# A minibinder against acylphosphatase

The binder covers one face of an acylphosphatase helix and the loops beside it, a surface that mixes hydrophobic side chains, charged residues and exposed backbone. All structures and outcomes here are computed, and none rests on a binding measurement.

Target sequence: MPRLHLRIRGHVQGVFFRVSAVEQALDLRLTGWVRNRNDGSIEIVAEGPEDSLAALRAWCEHGPPGADVQGIEESEDAPTGKFEDFTVRSNV

Starting binder, 86 residues: NNYFKGVNKKKSKEEIRKEVKKFFKDFPSLSEKEQEFSIYRILLILYYNGELSEKLAEARKFAVKDQNKEALKIVKKVEKIVKALQ

Predicted complex (target, then binder):
Amino acid sequence: MPRLHLRIRGHVQGVFFRVSAVEQALDLRLTGWVRNRNDGSIEIVAEGPEDSLAALRAWCEHGPPGADVQGIEESEDAPTGKFEDFTVRSNV
Amino acid sequence: NNYFKGVNKKKSKEEIRKEVKKFFKDFPSLSEKEQEFSIYRILLILYYNGELSEKLAEARKFAVKDQNKEALKIVKKVEKIVKALQ
């Protein structure tokens, strides 16, 4: 099952990025989660079809209104587990 | 083609008023998970149209003025999510 693990930096907190990410992921029928990190970044793990993951990745380049995305890091080591929905997780 | 279709579109004042009215009307009949998504939806509509702060303050003011405890409970749930997820 294809999986995407992103770390998004910039002015990305305080702009409803997490709520917007839930909206995008559910529209794309992706499962996974989004959270804020204490270093100011947003972290996303998503699972689903490759074309849906690519669309989510592309949206993250800009984010919601008010966001200023300055970089995206993609990781191969996604968290293990199967997701039934797309949710906001507790901050870390 | 989903629950959030159209949330990122510009809306007129009248369209926003209708969305807010429908949100309060439908909210009590929704399951807890549907309530959470309903809040996300109205937040994004208001945020994308630059009206979130104004409409939220207005809704609280009217709920208090009219002594509408059910509306005030809904407003408080929305405020909690704004604080947590903005």

The binder's second helix lays Tyr40, Leu44, Tyr47 and Tyr48 across the site. Its N-terminal loop reaches target Glu23, and its C-terminal end meets target Gly14, Phe16 and Arg18. Every substitution is in the binder, and each mutant is built on and compared with the running best, initially the starting design.

## Phenylalanine in place of Leu52, tryptophan in place of Leu85, aspartate in place of Gln86

Leu52 touches target Phe16, Leu85 touches target Val19 and Val88, and Gln86 meets target Gly14, Phe16 and Arg18. This mutant's predicted engagement with the target fades sharply, and it is dropped. No reliable bound arrangement emerges, so contacts cannot show which substitution is responsible.

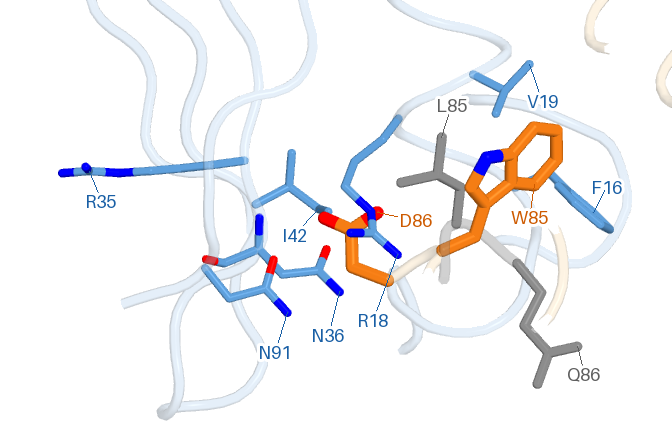
Aspartate in place of Gln86 and tryptophan in place of Leu85, overlaid on the earlier pose near target Phe16, Arg18 and Val19, with old side chains gray, new ones orange and target residues blue. Dashes in these pictures mark polar contacts in a single prediction; the text follows the consensus of the predictions, so the two can differ.

## Asparagine in place of Phe4, leucine in place of Val7, glutamate in place of Leu85

Phe4 and Val7 rest on target Glu23, and Leu85 on target Val19 and Val88. The computed binding outlook is strongly negative, so the starting design stays. The binder shifts: Asn4 finds no lasting partner, Leu7 stays on Glu23, and Glu85 forms a salt bridge with target Arg18. Lost nonpolar packing may outweigh that bridge.

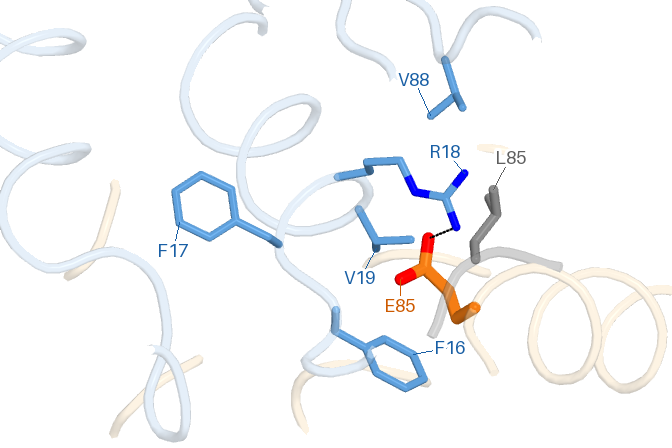
Glutamate in place of Leu85, with target Phe16, Arg18, Val19 and Val88.

## Leucine in place of Val82

Val82, in the fourth helix, leans on target Phe16. The modelled interaction suffers greatly, and valine is retained. Leu82 still reaches Phe16, but binder Gln86 loses both that ring and its backbone hydrogen bond with target Gly14. The longer side chain probably displaces the binder's C-terminus.

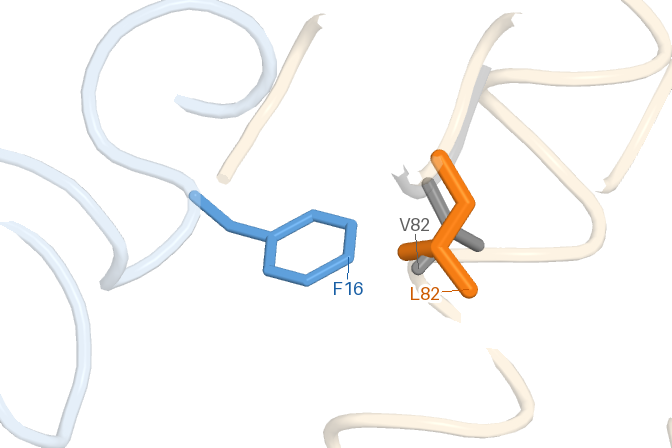
Leucine in place of Val82, beside target Phe16.

## Phenylalanine in place of Tyr47, arginine in place of Tyr48, alanine in place of Val82

Tyr47 hydrogen-bonds to the backbone of target Val15 and Pro65, Tyr48 bonds to target Ser20, and Val82 touches target Phe16. Predicted engagement fades, and none of these is kept.

Phe47 still touches Val15 and Phe16 but lacks the hydroxyl for the backbone bonds, and Ala82 makes no stable contact. Arg48 keeps the Ser20 bond and adds a salt bridge with target Glu23, which apparently does not compensate. The individual effects cannot be separated.

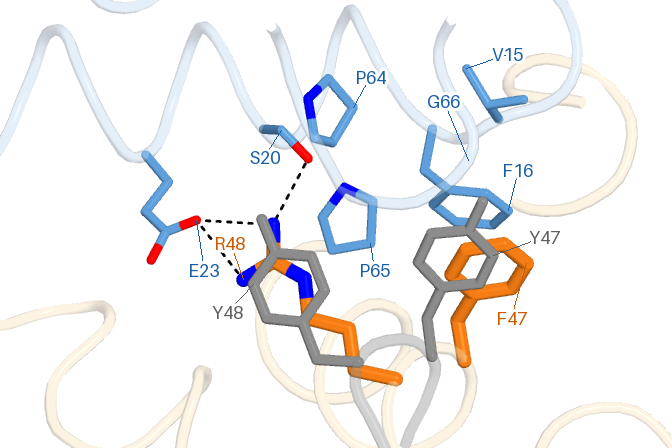
Phenylalanine in place of Tyr47 and arginine in place of Tyr48, with target Val15, Phe16, Ser20, Glu23 and Pro65.

## Tyrosine in place of Gln86

The terminal Gln86 touches target Phe16, and its backbone bonds to target Gly14 and Arg18. The predicted binding outlook for tyrosine is negative, and it is set aside. Tyr86 keeps the Gly14 bond and lies against Gly14 and Phe16. The Arg18 bond disappears, which may contribute.

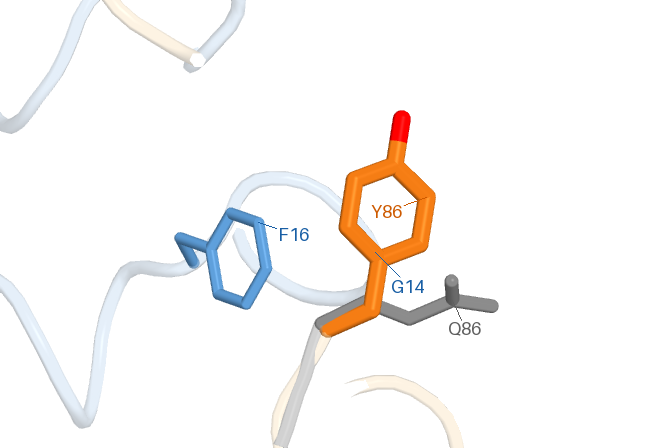
Tyrosine in place of Gln86, with target Gly14 and Phe16.

## Leucine in place of Ile16, leucine in place of Phe37, lysine in place of Gln86

Ile16, in the first helix, has no regular target contact, Phe37 touches target Leu26, and Gln86 meets target Gly14, Phe16 and Arg18. The computed interaction benefits, and this mutant becomes the running best.

Leu16 stays off the interface, and Leu37 only grazes Leu26. Lys86 preserves glutamine's contacts and also settles against Gly14. That closer fit may help, but no substitution can be credited individually.

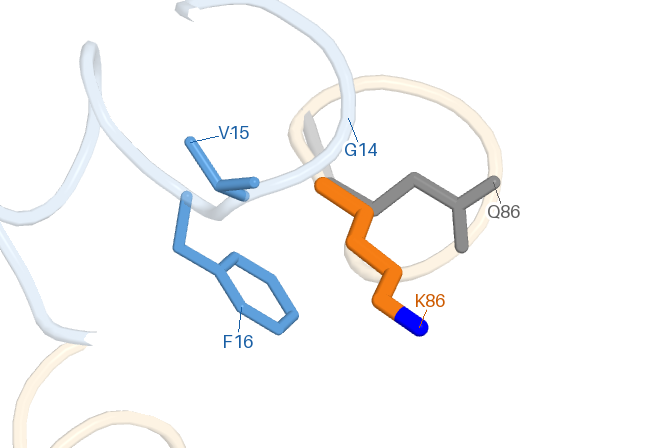
Lysine in place of Gln86, with target Gly14, Val15 and Phe16.

## Tyrosine in place of Val82

Val82 still adjoins target Phe16. The tyrosine mutant's engagement is expected to fade steeply, and it is discarded. Tyr82 touches Phe16, while binder Lys86 loses that contact and its bond with target Gly14. As with leucine, extra bulk here seems to dislodge the chain's end.

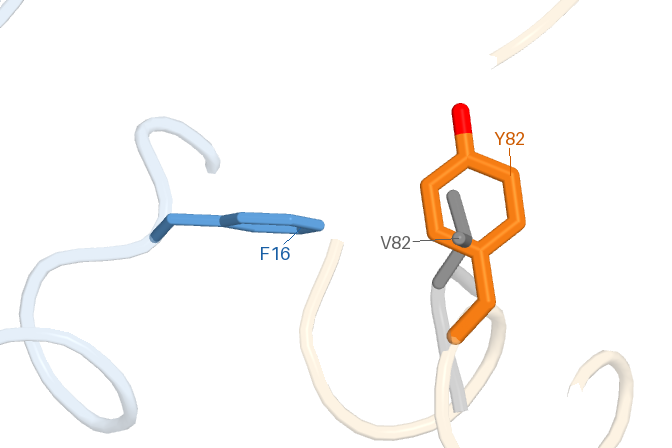
Tyrosine in place of Val82, beside target Phe16.

## Alanine in place of Lys55

Lys55, in the third helix, makes no persistent contact with the target. The modelled binding outlook is positive, and Ala55 joins the running best. Alanine makes none either, so contacts do not explain the gain. Its preference for helices might steady the binder's fold.

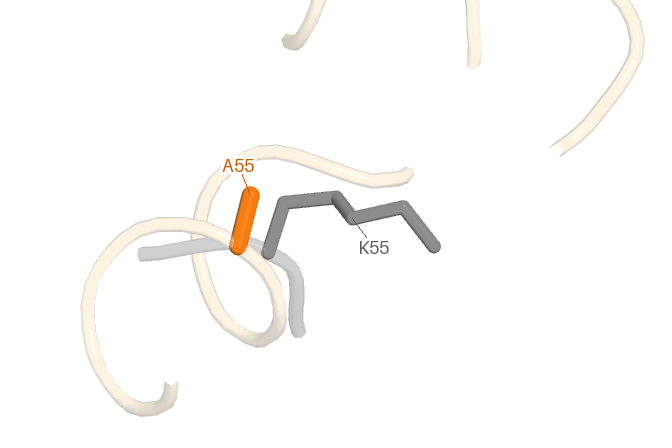
Alanine in place of Lys55, with no target residue near enough to draw.

## Glutamate in place of Lys86

Lys86 lies against target Gly14 and Phe16, with backbone bonds to Gly14 and Arg18. The predicted interaction suffers heavily, and lysine stays. Glu86 merely brushes Arg18, binder Val82 leaves Phe16, and binder Leu85 leaves target Val88. An acidic side chain beside the terminal carboxylate may unsettle this whole end.

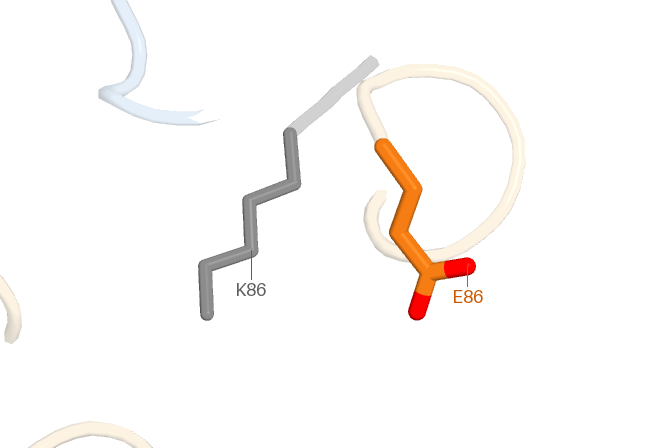
Glutamate in place of Lys86, with the old binder overlaid on the new pose and no target residue near enough to draw.

## Isoleucine in place of Leu52

Leu52 reaches target Phe16 from the third helix. Predicted engagement intensifies, and isoleucine is carried forward. Ile52 touches the same ring, while binder Tyr48 loses its hydrogen bond to target Ser20. The contacts offer no clear explanation, though the different branching may fit Phe16 better.

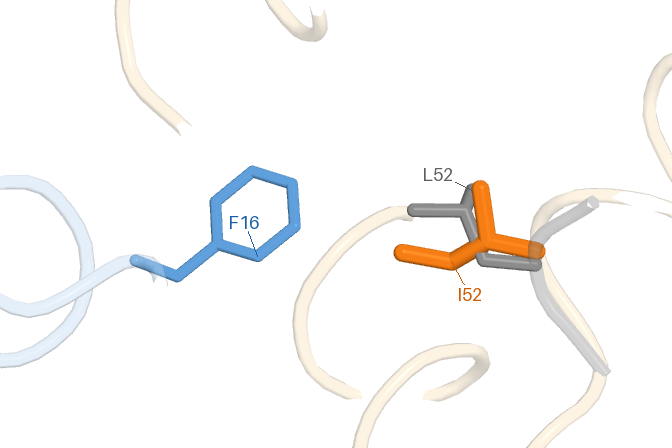
Isoleucine in place of Leu52, beside target Phe16.

## Glutamate in place of Leu85

Leu85, in the fourth helix, sits against target Val19 and Val88. The computed binding outlook for glutamate alone is negative, and leucine remains.

Glu85 forms a salt bridge with target Arg18, bonds to the backbone of target Gly14 and Phe16, and touches Phe16 and Val19. However, it misses Val88, binder Lys86 releases Gly14, and binder Val82 releases Phe16. The new polar bonds probably cannot repay those losses and the cost of stripping water from a charge.

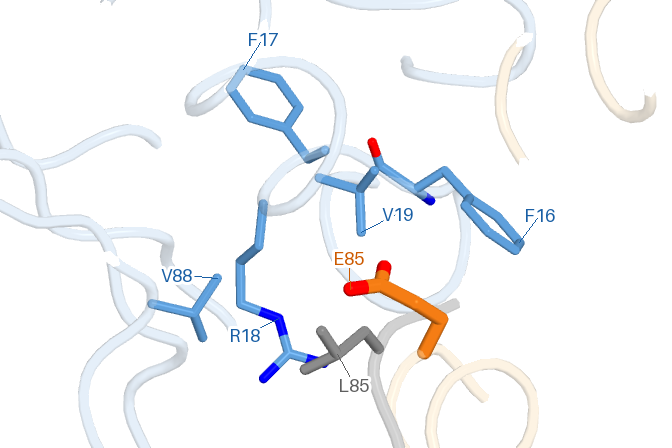
Glutamate in place of Leu85, among target Phe16, Arg18, Val19 and Val88.

## Valine in place of Leu85

Leu85 spans target Val19 and Val88. The modelled interaction suffers with valine, leaving the running best unchanged. Val85 reaches only Val19, and binder Val82 loses target Phe16. This position appears to need leucine's length as well as its hydrophobicity.

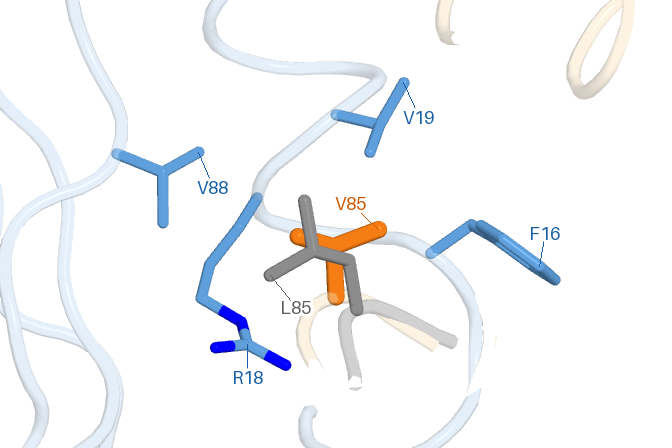
Valine in place of Leu85, with target Phe16, Arg18, Val19 and Val88.

## Glutamate in place of Phe4, tryptophan in place of Arg60, glutamate in place of Leu85

Phe4 touches target Glu23, Leu85 touches target Val19 and Val88, and Arg60, in the third helix, has no consistent target partner. Computed engagement fades drastically, and the mutant is dropped. Its placement on the target is too uncertain to assign contacts. Repulsion between Glu4 and target Glu23 could add to the cost already seen for Glu85.

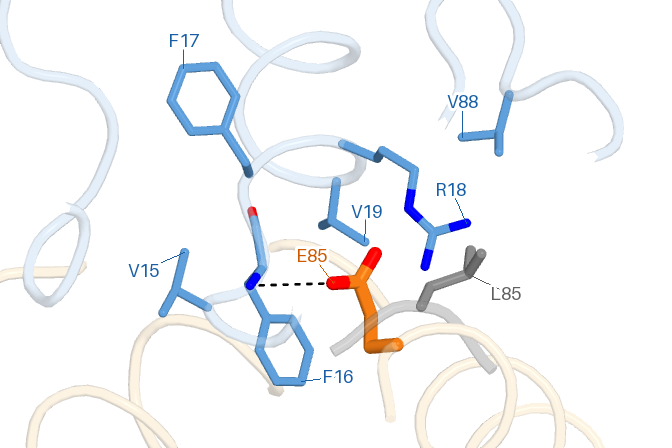
Glutamate in place of Leu85, near target Val15, Phe16, Arg18, Val19 and Val88.

## Asparagine in place of Phe4, arginine in place of Leu44, glutamate in place of Leu85

Leu44 covers target Val19, Ser20 and Glu23, flanked by Phe4 on Glu23 and Leu85 on target Val19 and Val88. The predicted binding outlook is severely negative, and nothing is carried forward. The binder finds no dependable position, plausibly because hydrophobic side chains across the interface all become polar or charged together.

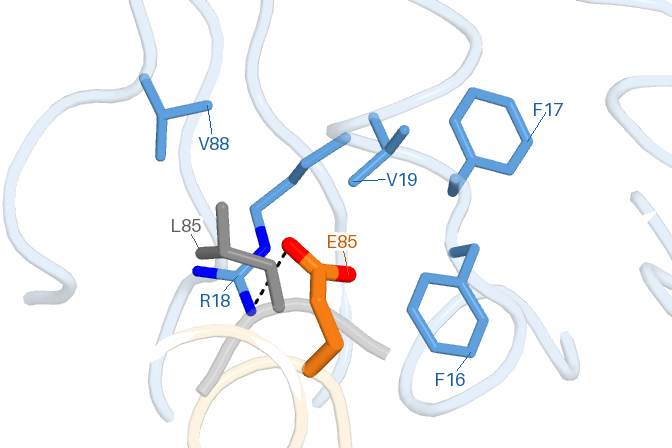
Glutamate in place of Leu85, near target Phe16, Arg18, Val19 and Val88.

## Histidine in place of Phe4

Phe4, in the N-terminal loop, lies against target Glu23. The interaction is predicted to suffer greatly, and phenylalanine is retained.

His4 instead touches target Pro64 and Pro65, and the binder shifts. Binder Lys33 loses its salt bridge with target Asp85, and binder Tyr47 loses its bonds to the target backbone. The more hydrophobic phenyl ring may hold the loop in place and so help orient the whole binder.

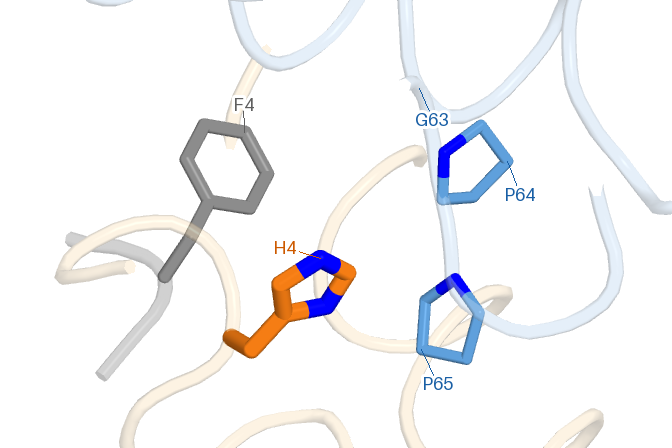
Histidine in place of Phe4, with the old binder overlaid on the new pose near target Gly63, Pro64 and Pro65.

## Tryptophan in place of Ile52

Ile52 touches target Phe16. The tryptophan mutant's modelled engagement fades, and isoleucine stays. Trp52 keeps that contact, and binder Lys86 even gains a hydrogen bond to the backbone of target Gly14. Contacts do not account for the decline, although the large indole may crowd its neighbours.

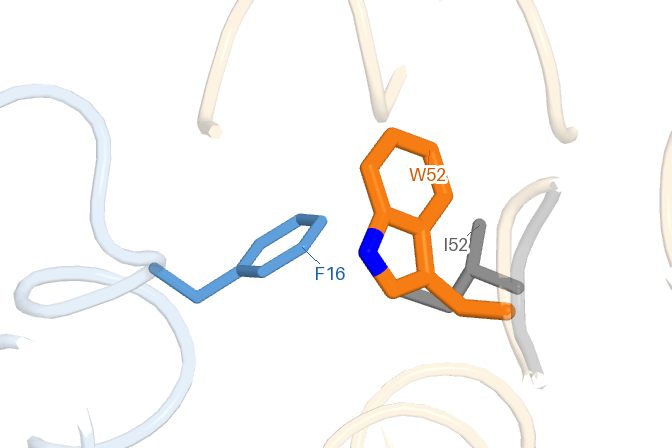
Tryptophan in place of Ile52, beside target Phe16.

## The resulting design

The overall best carries leucine in place of both Ile16 and Phe37, isoleucine in place of Leu52, alanine in place of Lys55 and lysine in place of Gln86. It is predicted to bind far better than the starting design, with a confidently modelled interface.

Final sequence: NNYFKGVNKKKSKEELRKEVKKFFKDFPSLSEKEQELSIYRILLILYYNGEISEALAEARKFAVKDQNKEALKIVKKVEKIVKALK

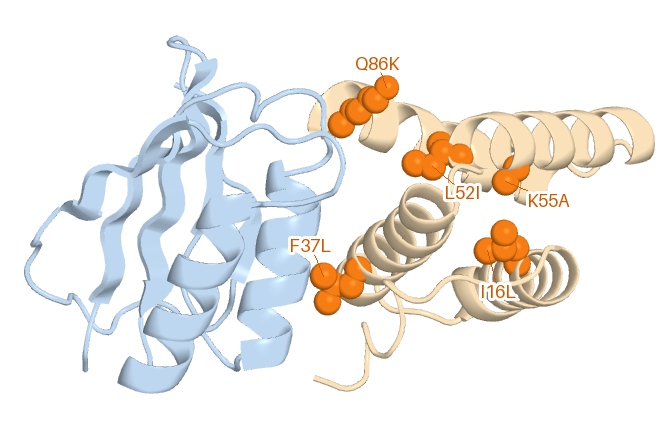
The whole final complex, with the target pale blue, the binder pale orange and side chains that differ from the start as orange spheres.

## What this target wants from a binder

The predictions favor close hydrophobic packing around target Phe16 and Val19. Binder Leu43, Tyr47, Ile52 and Val82 surround Phe16, while Tyr40, Leu44 and Leu85 cover Val19. Shape appears to matter: isoleucine is preferred to leucine or tryptophan at binder position 52, valine to leucine or tyrosine at 82, and leucine, which also reaches target Val88, to valine or glutamate at 85.

At the edges, the predictions favor phenylalanine at binder position 4, against target Glu23, and lysine or glutamine at 86, with the backbone bonded to target Gly14. The best design also keeps the bonds from Tyr47 to the target backbone and the salt bridge from Lys33 to target Asp85, though neither residue is tested alone. Away from the interface, alanine is favored at 55.

The changes to avoid, on these predictions, are added bulk at binder positions 52 and 82, polar residues at 4, and acidic residues at 85 and 86, even where they offer a salt bridge with target Arg18.